Target, UPF0235 protein LA_1736 from Leptospira interrogans serogroup Icterohaemorrhagiae serovar Lai: MKFTVYVKPNSKKVFFRKEEDGVLTIAVREPALEGKANEAVIESISKEMKVPKSKIRILSGQKNKKKIIEIDL

Starting design, a 94-residue minibinder: SQKAAEIAALKAEIDALENKIFDIIDENEDALSEEDEVALYRHIHRIRKVGGGDDEIEDPEILKLIIAKLKILREKVKAFVAKKAAEKAAKQNQ

Folding the sequences together gives this model.
Amino acid sequence: MKFTVYVKPNSKKVFFRKEEDGVLTIAVREPALEGKANEAVIESISKEMKVPKSKIRILSGQKNKKKIIEIDL
Amino acid sequence: SQKAAEIAALKAEIDALENKIFDIIDENEDALSEEDEVALYRHIHRIRKVGGGDDEIEDPEILKLIIAKLKILREKVKAFVAKKAAEKAAKQNQ
């Protein structure tokens, strides 16, 4: 199942929000550098949606705040 | 082809405009609540959704419409965060 995800790296506040239309907004403390924010986003999804990390893939937007992420639910 | 190059350039401009709006939000995070930030991201998403909502849109006129709407949103976001920053400064002086 594919999700549109907006990621805020370097955030002072950590949050996970799911909108009524299924859009995810995820704030992480990690910077965008060296994939650290992407790793933190995968961790946040895994924790909040109770899905193993191996079932979470960033399909597009690796370097963008707007991402398409596939989650095998 | 020349049409494919035009579409790629329009898509790159859309990405650049969105990133500018994200930068404005990030630079003002101390004045914005979590709810403020989520609402701003929702507005960005709604502009993309009106234009078809995904990266498979290849119609140059639709891409140009998205660009025009993002430029308007950028100015509205600037005004919104400036208002929030002023409100925060006023509260700190009380």
């Amino acid at each position: 199942m594919k999700f549109t995800v907006y990621v805020k790296p370097n955030s002072k506040k950590v949050f996970f929000r799911k909108e009524e239309d299924g859009v995810l907004t995820i704030a992480v403390r990690e910077p965008a550098l060296e994939g650290k924010a992407n790793e933190a986003v995968i961790e946040s999804i895994s924790k909040e949606m109770k899905v193993p990390k191996s079932k979470i893939r960033i399909l597009s937007g690796q370097k963008n705040k707007k991402k398409i992420i596939e989650i095998d639910l | 082809s020349q049409k494919a190059a035009e579409i790629a350039a329009l898509k790159a401009e859309i990405d650049a405009l969105e990133n500018k709006i994200f930068d404005i939000i990030d630079e003002n995070e101390d004045a914005l609540s979590e709810e403020d930030e989520v609402a701003l991201y929702r507005h960005i998403h709604r502009i993309r959704k009106v234009g078809g909502g995904d990266d498979e849109i290849e119609d140059p006129e639709i891409l140009k419409l998205i660009i025009a709407k993002l430029k308007i949103l950028r100015e509205k976001v600037k005004a919104f965060v400036a208002k929030k920053a002023a409100e925060k400064a006023a509260k700190q002086n009380q």

The site spanned strands and loops of the target. Its strands presented an uncharged patch of T4, Y6, F15, V23 and T25, and much of the rest was positively charged: K8, K12, K13, R17, K65 and K66. Target E19 and D21 were the acidic exceptions. The binder met this surface with its first two helices. All structures, and every verdict on whether a mutation helped, hurt or left binding alone, came from computation rather than measurement.

## Mutant 1: positions 33, 35 and 41

The first mutant combined S to T at position 33, E to D at position 35 and Y to R at position 41. Binder S33, in a loop, had no stable target contact. On helix 2, E35 formed a salt bridge with target R17, and Y41 lay against target Y6 and T25.

Predicted affinity was far higher, and this became the working design. D35 kept the salt bridge, T33 added no contact, and R41 rested on target Y6 alone. Binder F22 gained contact with target K66, D23 paired with target K65, and R42 lost its salt bridge to target E19 while packing against it. The helices may have settled more favorably, but this comparison could not single out a mutation.

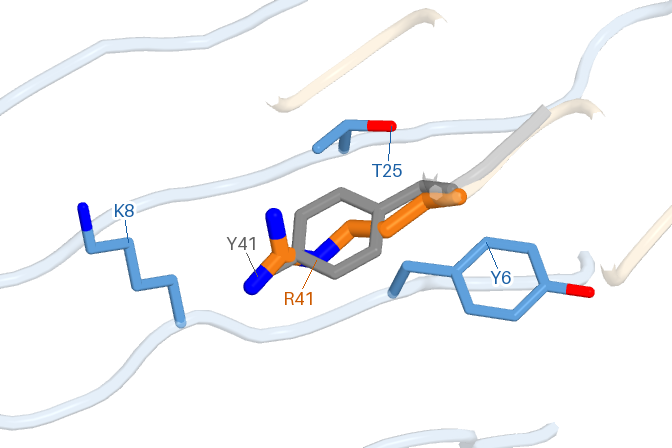
Y to R at position 41 with target Y6, K8 and T25, showing the old side chain in gray, the new in orange and target residues in blue. Dashes in these pictures mark polar contacts in a single prediction; the text follows the consensus of the predictions, so the two can differ.

## Mutant 2: position 42

R to Q at position 42 replaced a helix 2 arginine that touched target E19 and formed a salt bridge with target D21.

The modelled interaction got slightly stronger, and the mutation was carried forward. Q42 still touched E19, but the salt bridge was gone, as was the hydrogen bond from binder H45 to target Y6. The contacts did not explain the small gain.

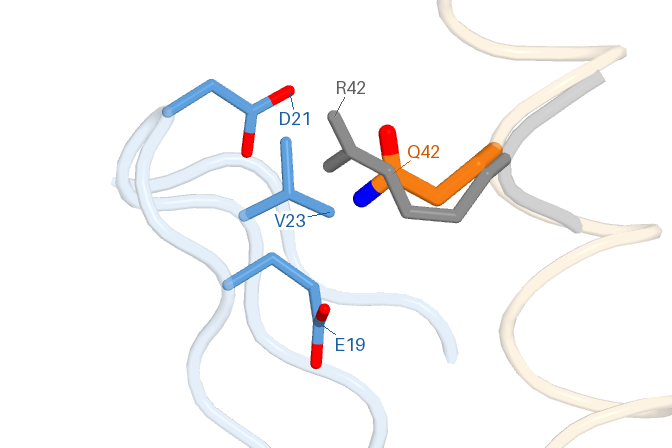
R to Q at position 42, with target E19, D21 and V23.

## Mutant 3: position 22

F to Q at position 22 removed a helix 1 ring that sat against target Y6, K65 and K66.

Predicted affinity was about the same, so F22 stayed. Q22 reached Y6 and K65 but not K66. New polar links, from binder E18 to target K66 and from binder N19 to target N64 and the K65 backbone, may have offset the lost packing.

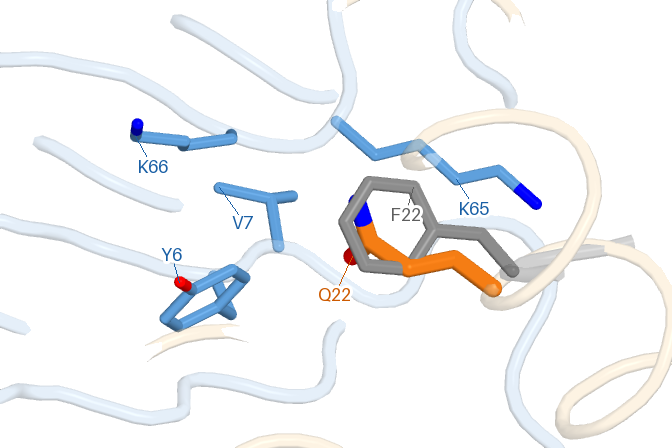
F to Q at position 22, with target Y6, V7, K65 and K66.

## Mutant 4: position 3

K to E at position 3 reversed a charge early in helix 1, where the lysine had no lasting target contact.

The modelled interaction was essentially unchanged, and the mutation was not kept. E3 also stayed clear of the target, probably too distant for its charge to matter.

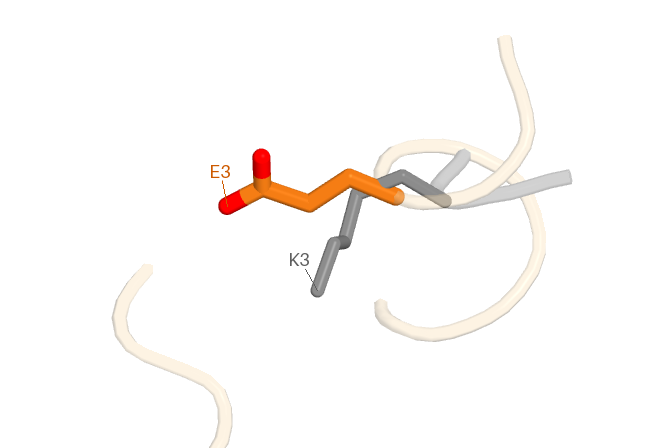
K to E at position 3, with no target residue near enough to draw.

## Mutant 5: position 37

E to F at position 37 replaced a helix 2 glutamate that lay against target K8 and formed a salt bridge with it.

Predicted affinity was far lower, and E37 was retained. F37 touched target K8, F15 and T25, while binder F22 lost target K66. The ring's wider contact apparently could not replace a negative charge beside the lysine.

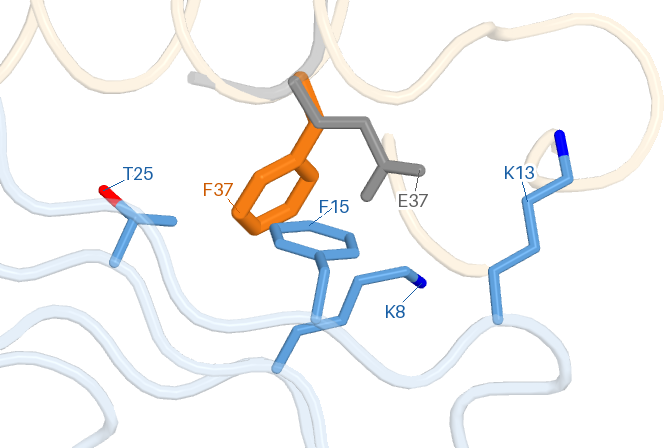
E to F at position 37, with target K8, K13, F15 and T25.

## Mutant 6: position 15

D to N at position 15 neutralized a helix 1 residue that only grazed target N64.

This left predicted affinity about level and the working design as it was. N15 made no stable contact, suggesting that this peripheral position contributed little.

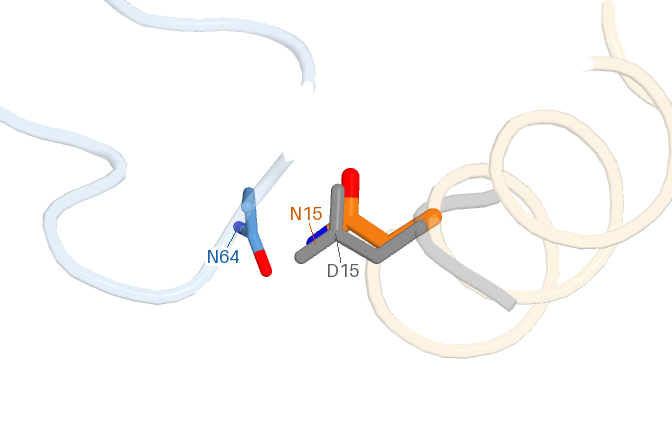
D to N at position 15, with target N64.

## Mutant 7: positions 28, 39, 42 and 69

This mutant carried N to H at position 28, A to M at position 39, Q to R at position 42 and K to L at position 69. Of the old residues, spread over all three helices, only Q42 met the target, at E19.

The modelled interaction probably got weaker, and the set was dropped. R42 regained its salt bridge to target D21 and H45 its hydrogen bond to target Y6, while the other new residues stayed off the interface. These contacts offered no reason for a loss.

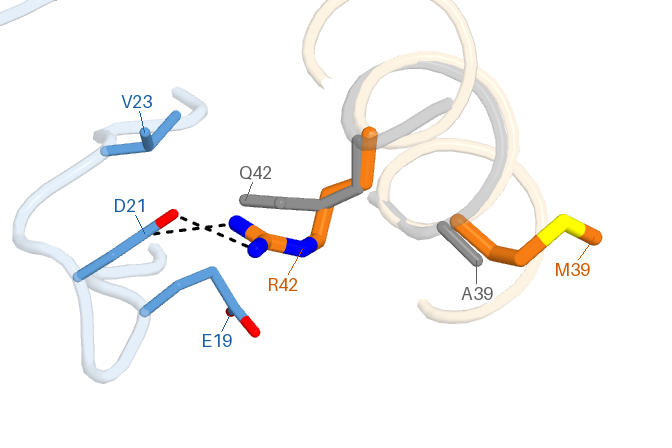
Q to R at position 42 and A to M at position 39, with target E19, D21 and V23.

## Mutant 8: positions 22, 38 and 45

F to Y at position 22 came with V to D at position 38 and H to V at position 45. F22 had touched target Y6, K65 and K66. On helix 2, V38 had touched target R17, E19 and T25, and H45 had covered target T4, Y6 and V23.

Predicted affinity was far lower, and none was kept. The binder could not be placed reliably, so its new contacts were unknown. A charge at position 38 or the loss of the histidine ring could have disrupted packing on the strands, but the effects were not separable.

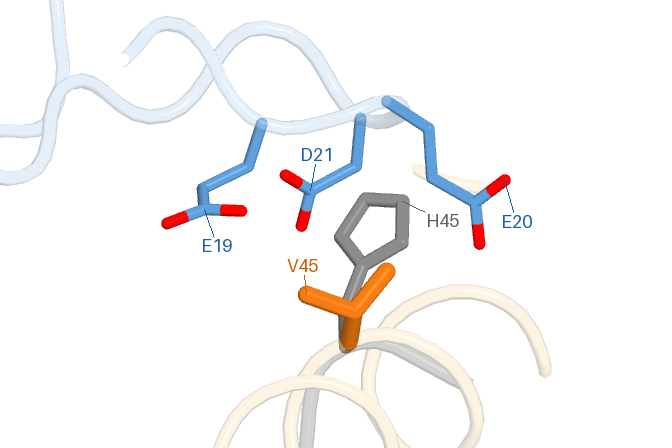
H to V at position 45, with the old binder overlaid on the new pose and target E19, E20 and D21 drawn.

## Mutant 9: positions 17, 27, 42 and 48

The mutations were L to S at position 17, E to R at position 27, Q to R at position 42 and R to G at position 48. L17 and E27, on helix 1, had no stable target contacts. On helix 2, Q42 touched target E19, and R48 sat near the likewise positive target K66.

The modelled interaction got stronger, making this the working design. S17, R27 and G48 did not engage the target. R42 paired with target D21, H45 hydrogen-bonded to target Y6, and binder E18 gained packing and a salt bridge with K66. Removing R48 plausibly relieved repulsion around that lysine, though no mutant isolated it. R42 was a less likely cause, since glutamine had been slightly favored when compared alone.

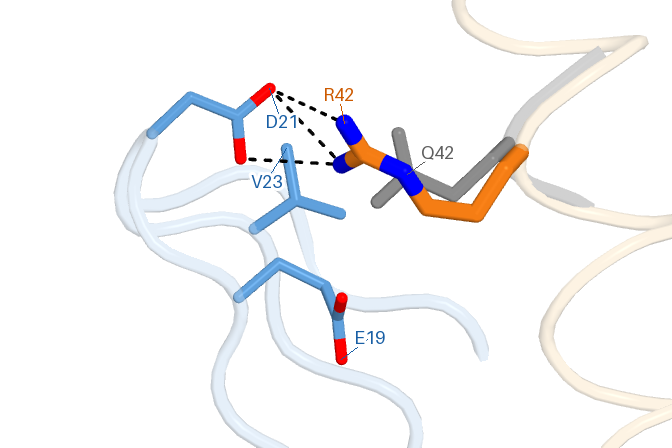
Q to R at position 42, with target E19, D21 and V23.

## Mutant 10: positions 18, 45 and 93

E to Q at position 18 was combined with H to A at position 45 and N to Q at position 93. E18 had paired with target K66, and H45 had rested on target T4, Y6 and V23, hydrogen-bonding to Y6. N93, on helix 3, lay outside the interface.

The modelled interaction got much weaker, and the mutant was discarded. No dependable binding arrangement emerged. Losing the E18 charge, the H45 ring or both was the likely cause.

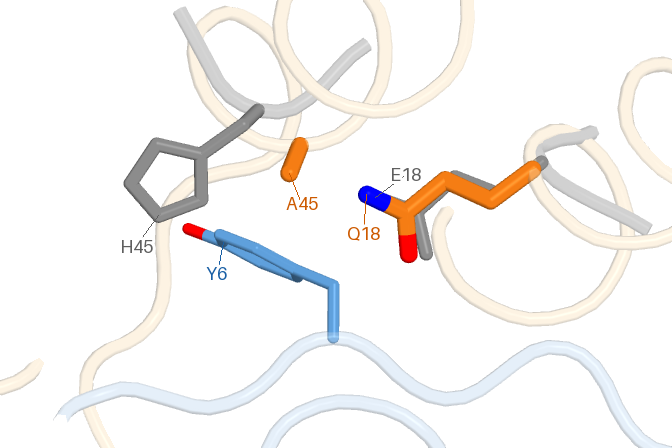
H to A at position 45 and E to Q at position 18, with the old binder overlaid on the new pose and target Y6 drawn.

## Mutant 11: position 35

D to E at position 35 lengthened the acid paired with target R17.

Predicted affinity hardly moved, and D35 stayed. E35 made the same salt bridge, so the flexible arginine seemed to accommodate either length.

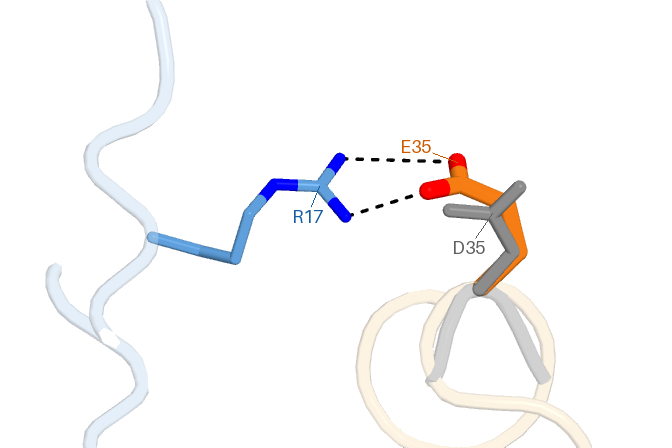
D to E at position 35, with target R17.

## Mutant 12: position 37

E to G at position 37 removed the side chain paired with target K8.

Predicted affinity was lower, and the mutation was rejected. G37 made no stable contact, and binder D23 lost its salt bridge to target K65. As with phenylalanine, the missing charge was a likely cause, and glycine may also have loosened the helix.

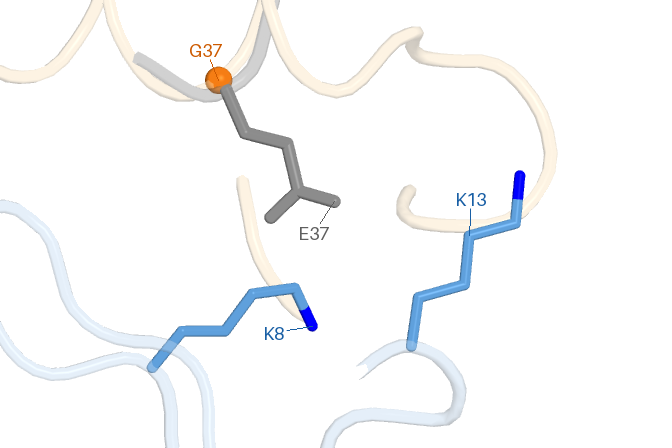
E to G at position 37, with target K8 and K13.

## Mutant 13: positions 18, 19, 22 and 37

This mutant joined E to F at position 18, N to L at position 19, F to Y at position 22 and E to D at position 37. E18 and E37 had paired with target K66 and K8, respectively. N19 had brushed target N64 and K65, and F22 had lain against target Y6, K65 and K66.

The modelled interaction got far weaker, and the working design stood. The complex was too uncertain for contacts to be read. Removing one lysine's acidic partner and shortening another's may have contributed, as may the added hydroxyl at position 22.

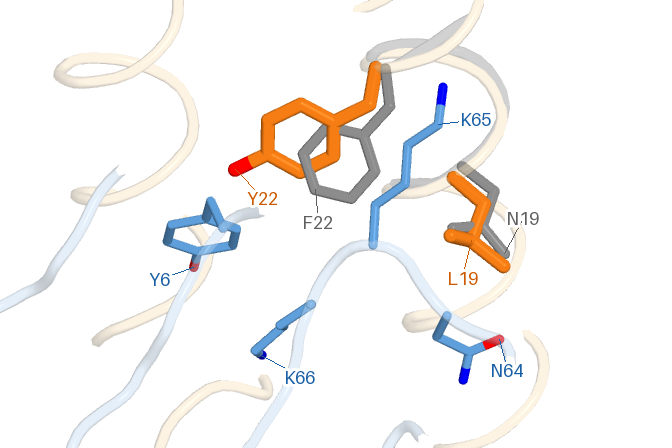
F to Y at position 22 and N to L at position 19, with target Y6, N64, K65 and K66.

## Mutant 14: position 15

D to N at position 15 recurred in the newer working design, where D15 lightly touched target N64 and K66.

Predicted affinity was again about the same, and D15 remained. N15 only skimmed N64, consistent with a charge too marginal to matter much.

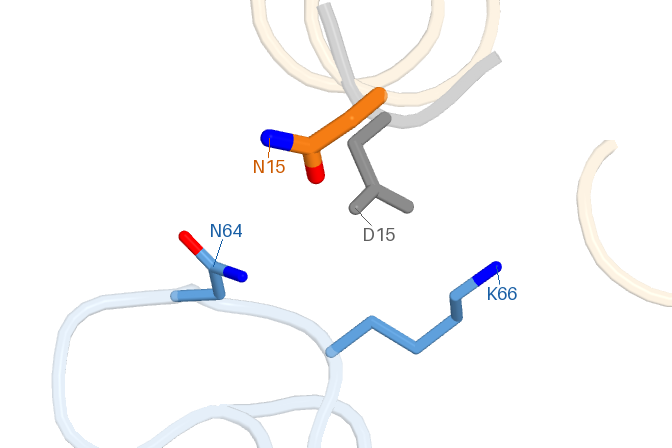
D to N at position 15, with target N64 and K66.

## Mutant 15: positions 3, 35 and 41

K to E at position 3 accompanied D to E at position 35 and R to Y at position 41. K3 had been off the interface, D35 paired with target R17, and R41 against target Y6.

Predicted affinity was far lower, and the set was not kept. E35 held the salt bridge, E3 made no contact and Y41 touched target Y6 and T25. However, binder E18 and F22 lost their packing against target K66, and D23 its salt bridge to target K65.

The mutations at positions 3 and 35 had each been neutral alone, the former in an earlier design, which pointed to position 41. The F22 and D23 contacts had also arrived with R41 in mutant 1, suggesting that arginine let helix 1 sit better against those lysines.

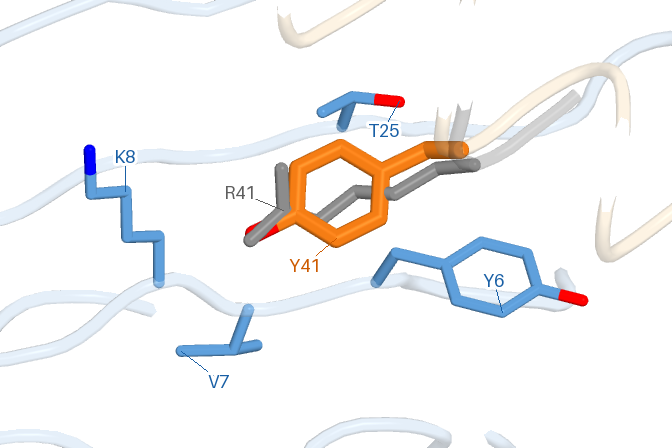
R to Y at position 41, with target Y6, V7, K8 and T25.

## Mutant 16: positions 26, 29 and 37

The mutations were D to M at position 26, E to H at position 29 and E to W at position 37. All three acids had touched target K8, with E29 and E37 forming salt bridges to it. D26 had also paired with target K65, and E29 had hydrogen-bonded to the backbone of target K12.

A much weaker modelled interaction ruled this mutant out, and no reliable placement was found. Stripping the negative charge from around K8 was the likely reason, perhaps compounded by the bulk of tryptophan.

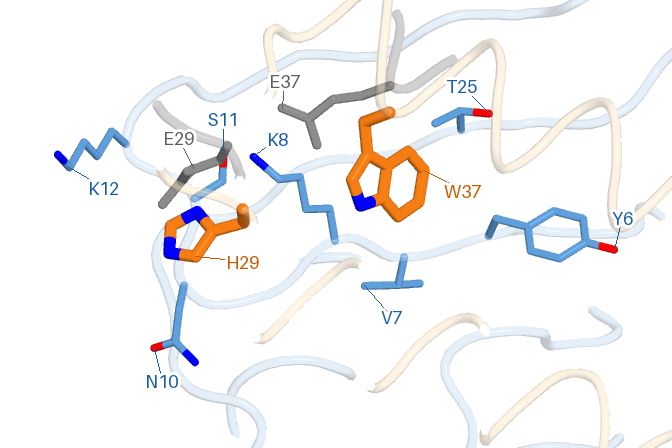
E to W at position 37 and E to H at position 29, with target residues including Y6, K8, K12 and T25.

## Mutant 17: position 38

V to A at position 38 shortened a side chain that nestled against target R17 and T25.

Predicted affinity was far lower, so V38 stayed. The binder no longer had a well-defined position on the target. Valine's branched side chain probably filled a space against the strands that alanine could not.

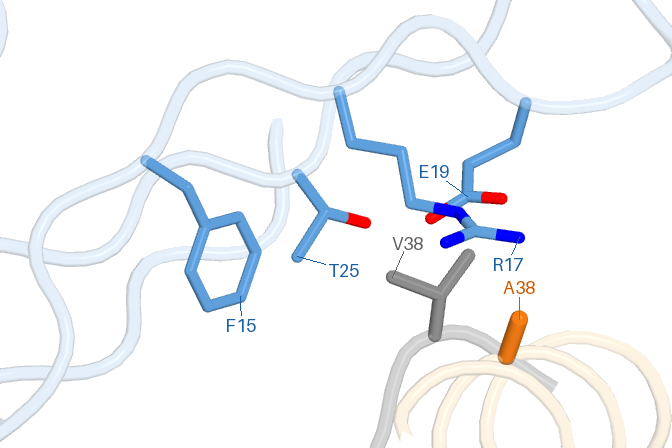
V to A at position 38, with target F15, R17, E19 and T25.

## Mutant 18: positions 14, 33, 40 and 81

This mutant carried I to V at position 14, T to G at position 33, L to V at position 40 and V to I at position 81. Only the loop residue T33 had reached the target, glancing off K13.

The modelled interaction got weaker, and none was adopted. G33 still brushed K13, binder D23 lost its pairing with target K65, and R42 switched its salt bridge from target D21 to E19. Altered packing within the binder or a looser loop may have shifted the interface indirectly.

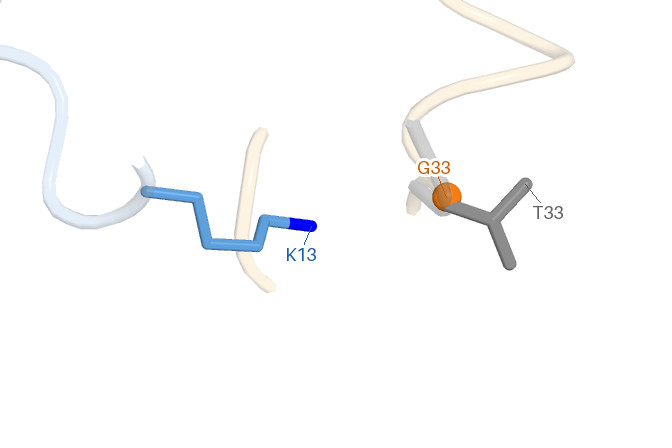
T to G at position 33, with target K13.

## Mutant 19: position 35

D to W at position 35 put a large aromatic residue in place of the acid paired with target R17.

Predicted affinity was lower, and D35 was retained. W35 lay against R17, but neighboring binder E34 lost both its packing and its salt bridge there. Since aspartate and glutamate had both served, the position appeared to favor negative charge over bulk.

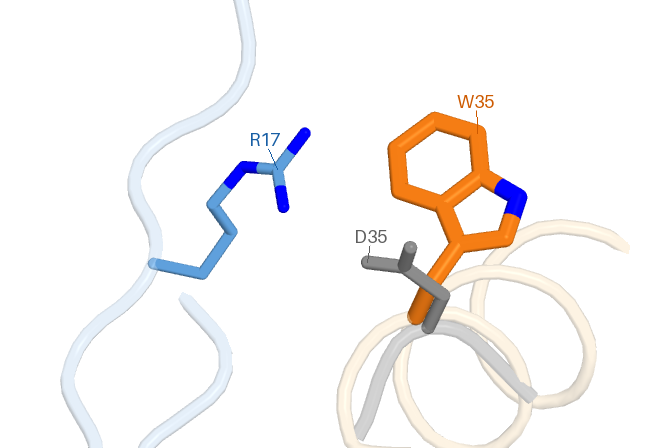
D to W at position 35, with target R17.

## The final design and what the target favored

The best design overall was mutant 9: SQKAAEIAALKAEIDASENKIFDIIDRNEDALTEDDEVALRRHIHRIGKVGGGDDEIEDPEILKLIIAKLKILREKVKAFVAKKAAEKAAKQNQ

Its predicted affinity was far higher than the starting design's, and its interface was modelled with confidence. It differed from the start by S17, R27, T33, D35, R41 and G48, position 42 having returned to arginine.

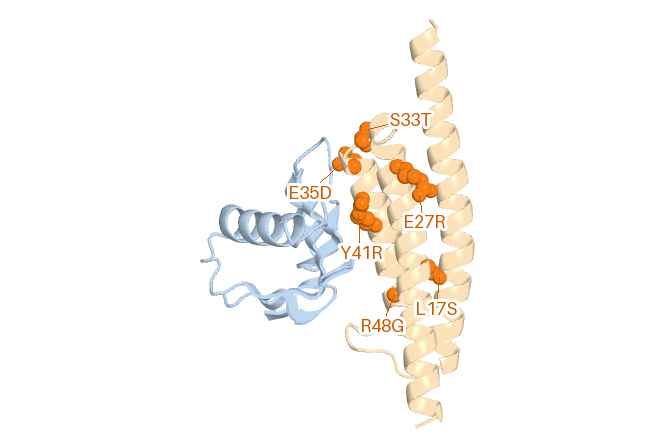
The whole final complex, with the target pale blue, the binder pale orange and side chains that differ from the start as orange spheres.

The predictions favored a binder that packed closely on the target's strands and offered acids to its positive residues. The clearest preferences were valine at position 38 against target R17 and T25, glutamate at 37 for target K8, and either acid at 35 for target R17. Arginine appeared much preferable to tyrosine at 41, beside target Y6. Binder H45, covering target T4, Y6 and V23, also looked important, although it was only changed alongside other residues.

Binder E18, D23, D26, E29, D30 and E34 supplied further salt bridges, none tested alone. Position 22 accepted phenylalanine or glutamine, position 42 accepted arginine or glutamine, and positions 3 and 15 tolerated the changes tried.

The predictions argued against trading interface acids for aromatic residues or glycine, shrinking V38 and, more tentatively, placing a positive residue at 48 near target K66. Touching more of the target was no guarantee of a gain: F37 and Y41 each spread over more of the strands, yet came with far lower predicted affinity.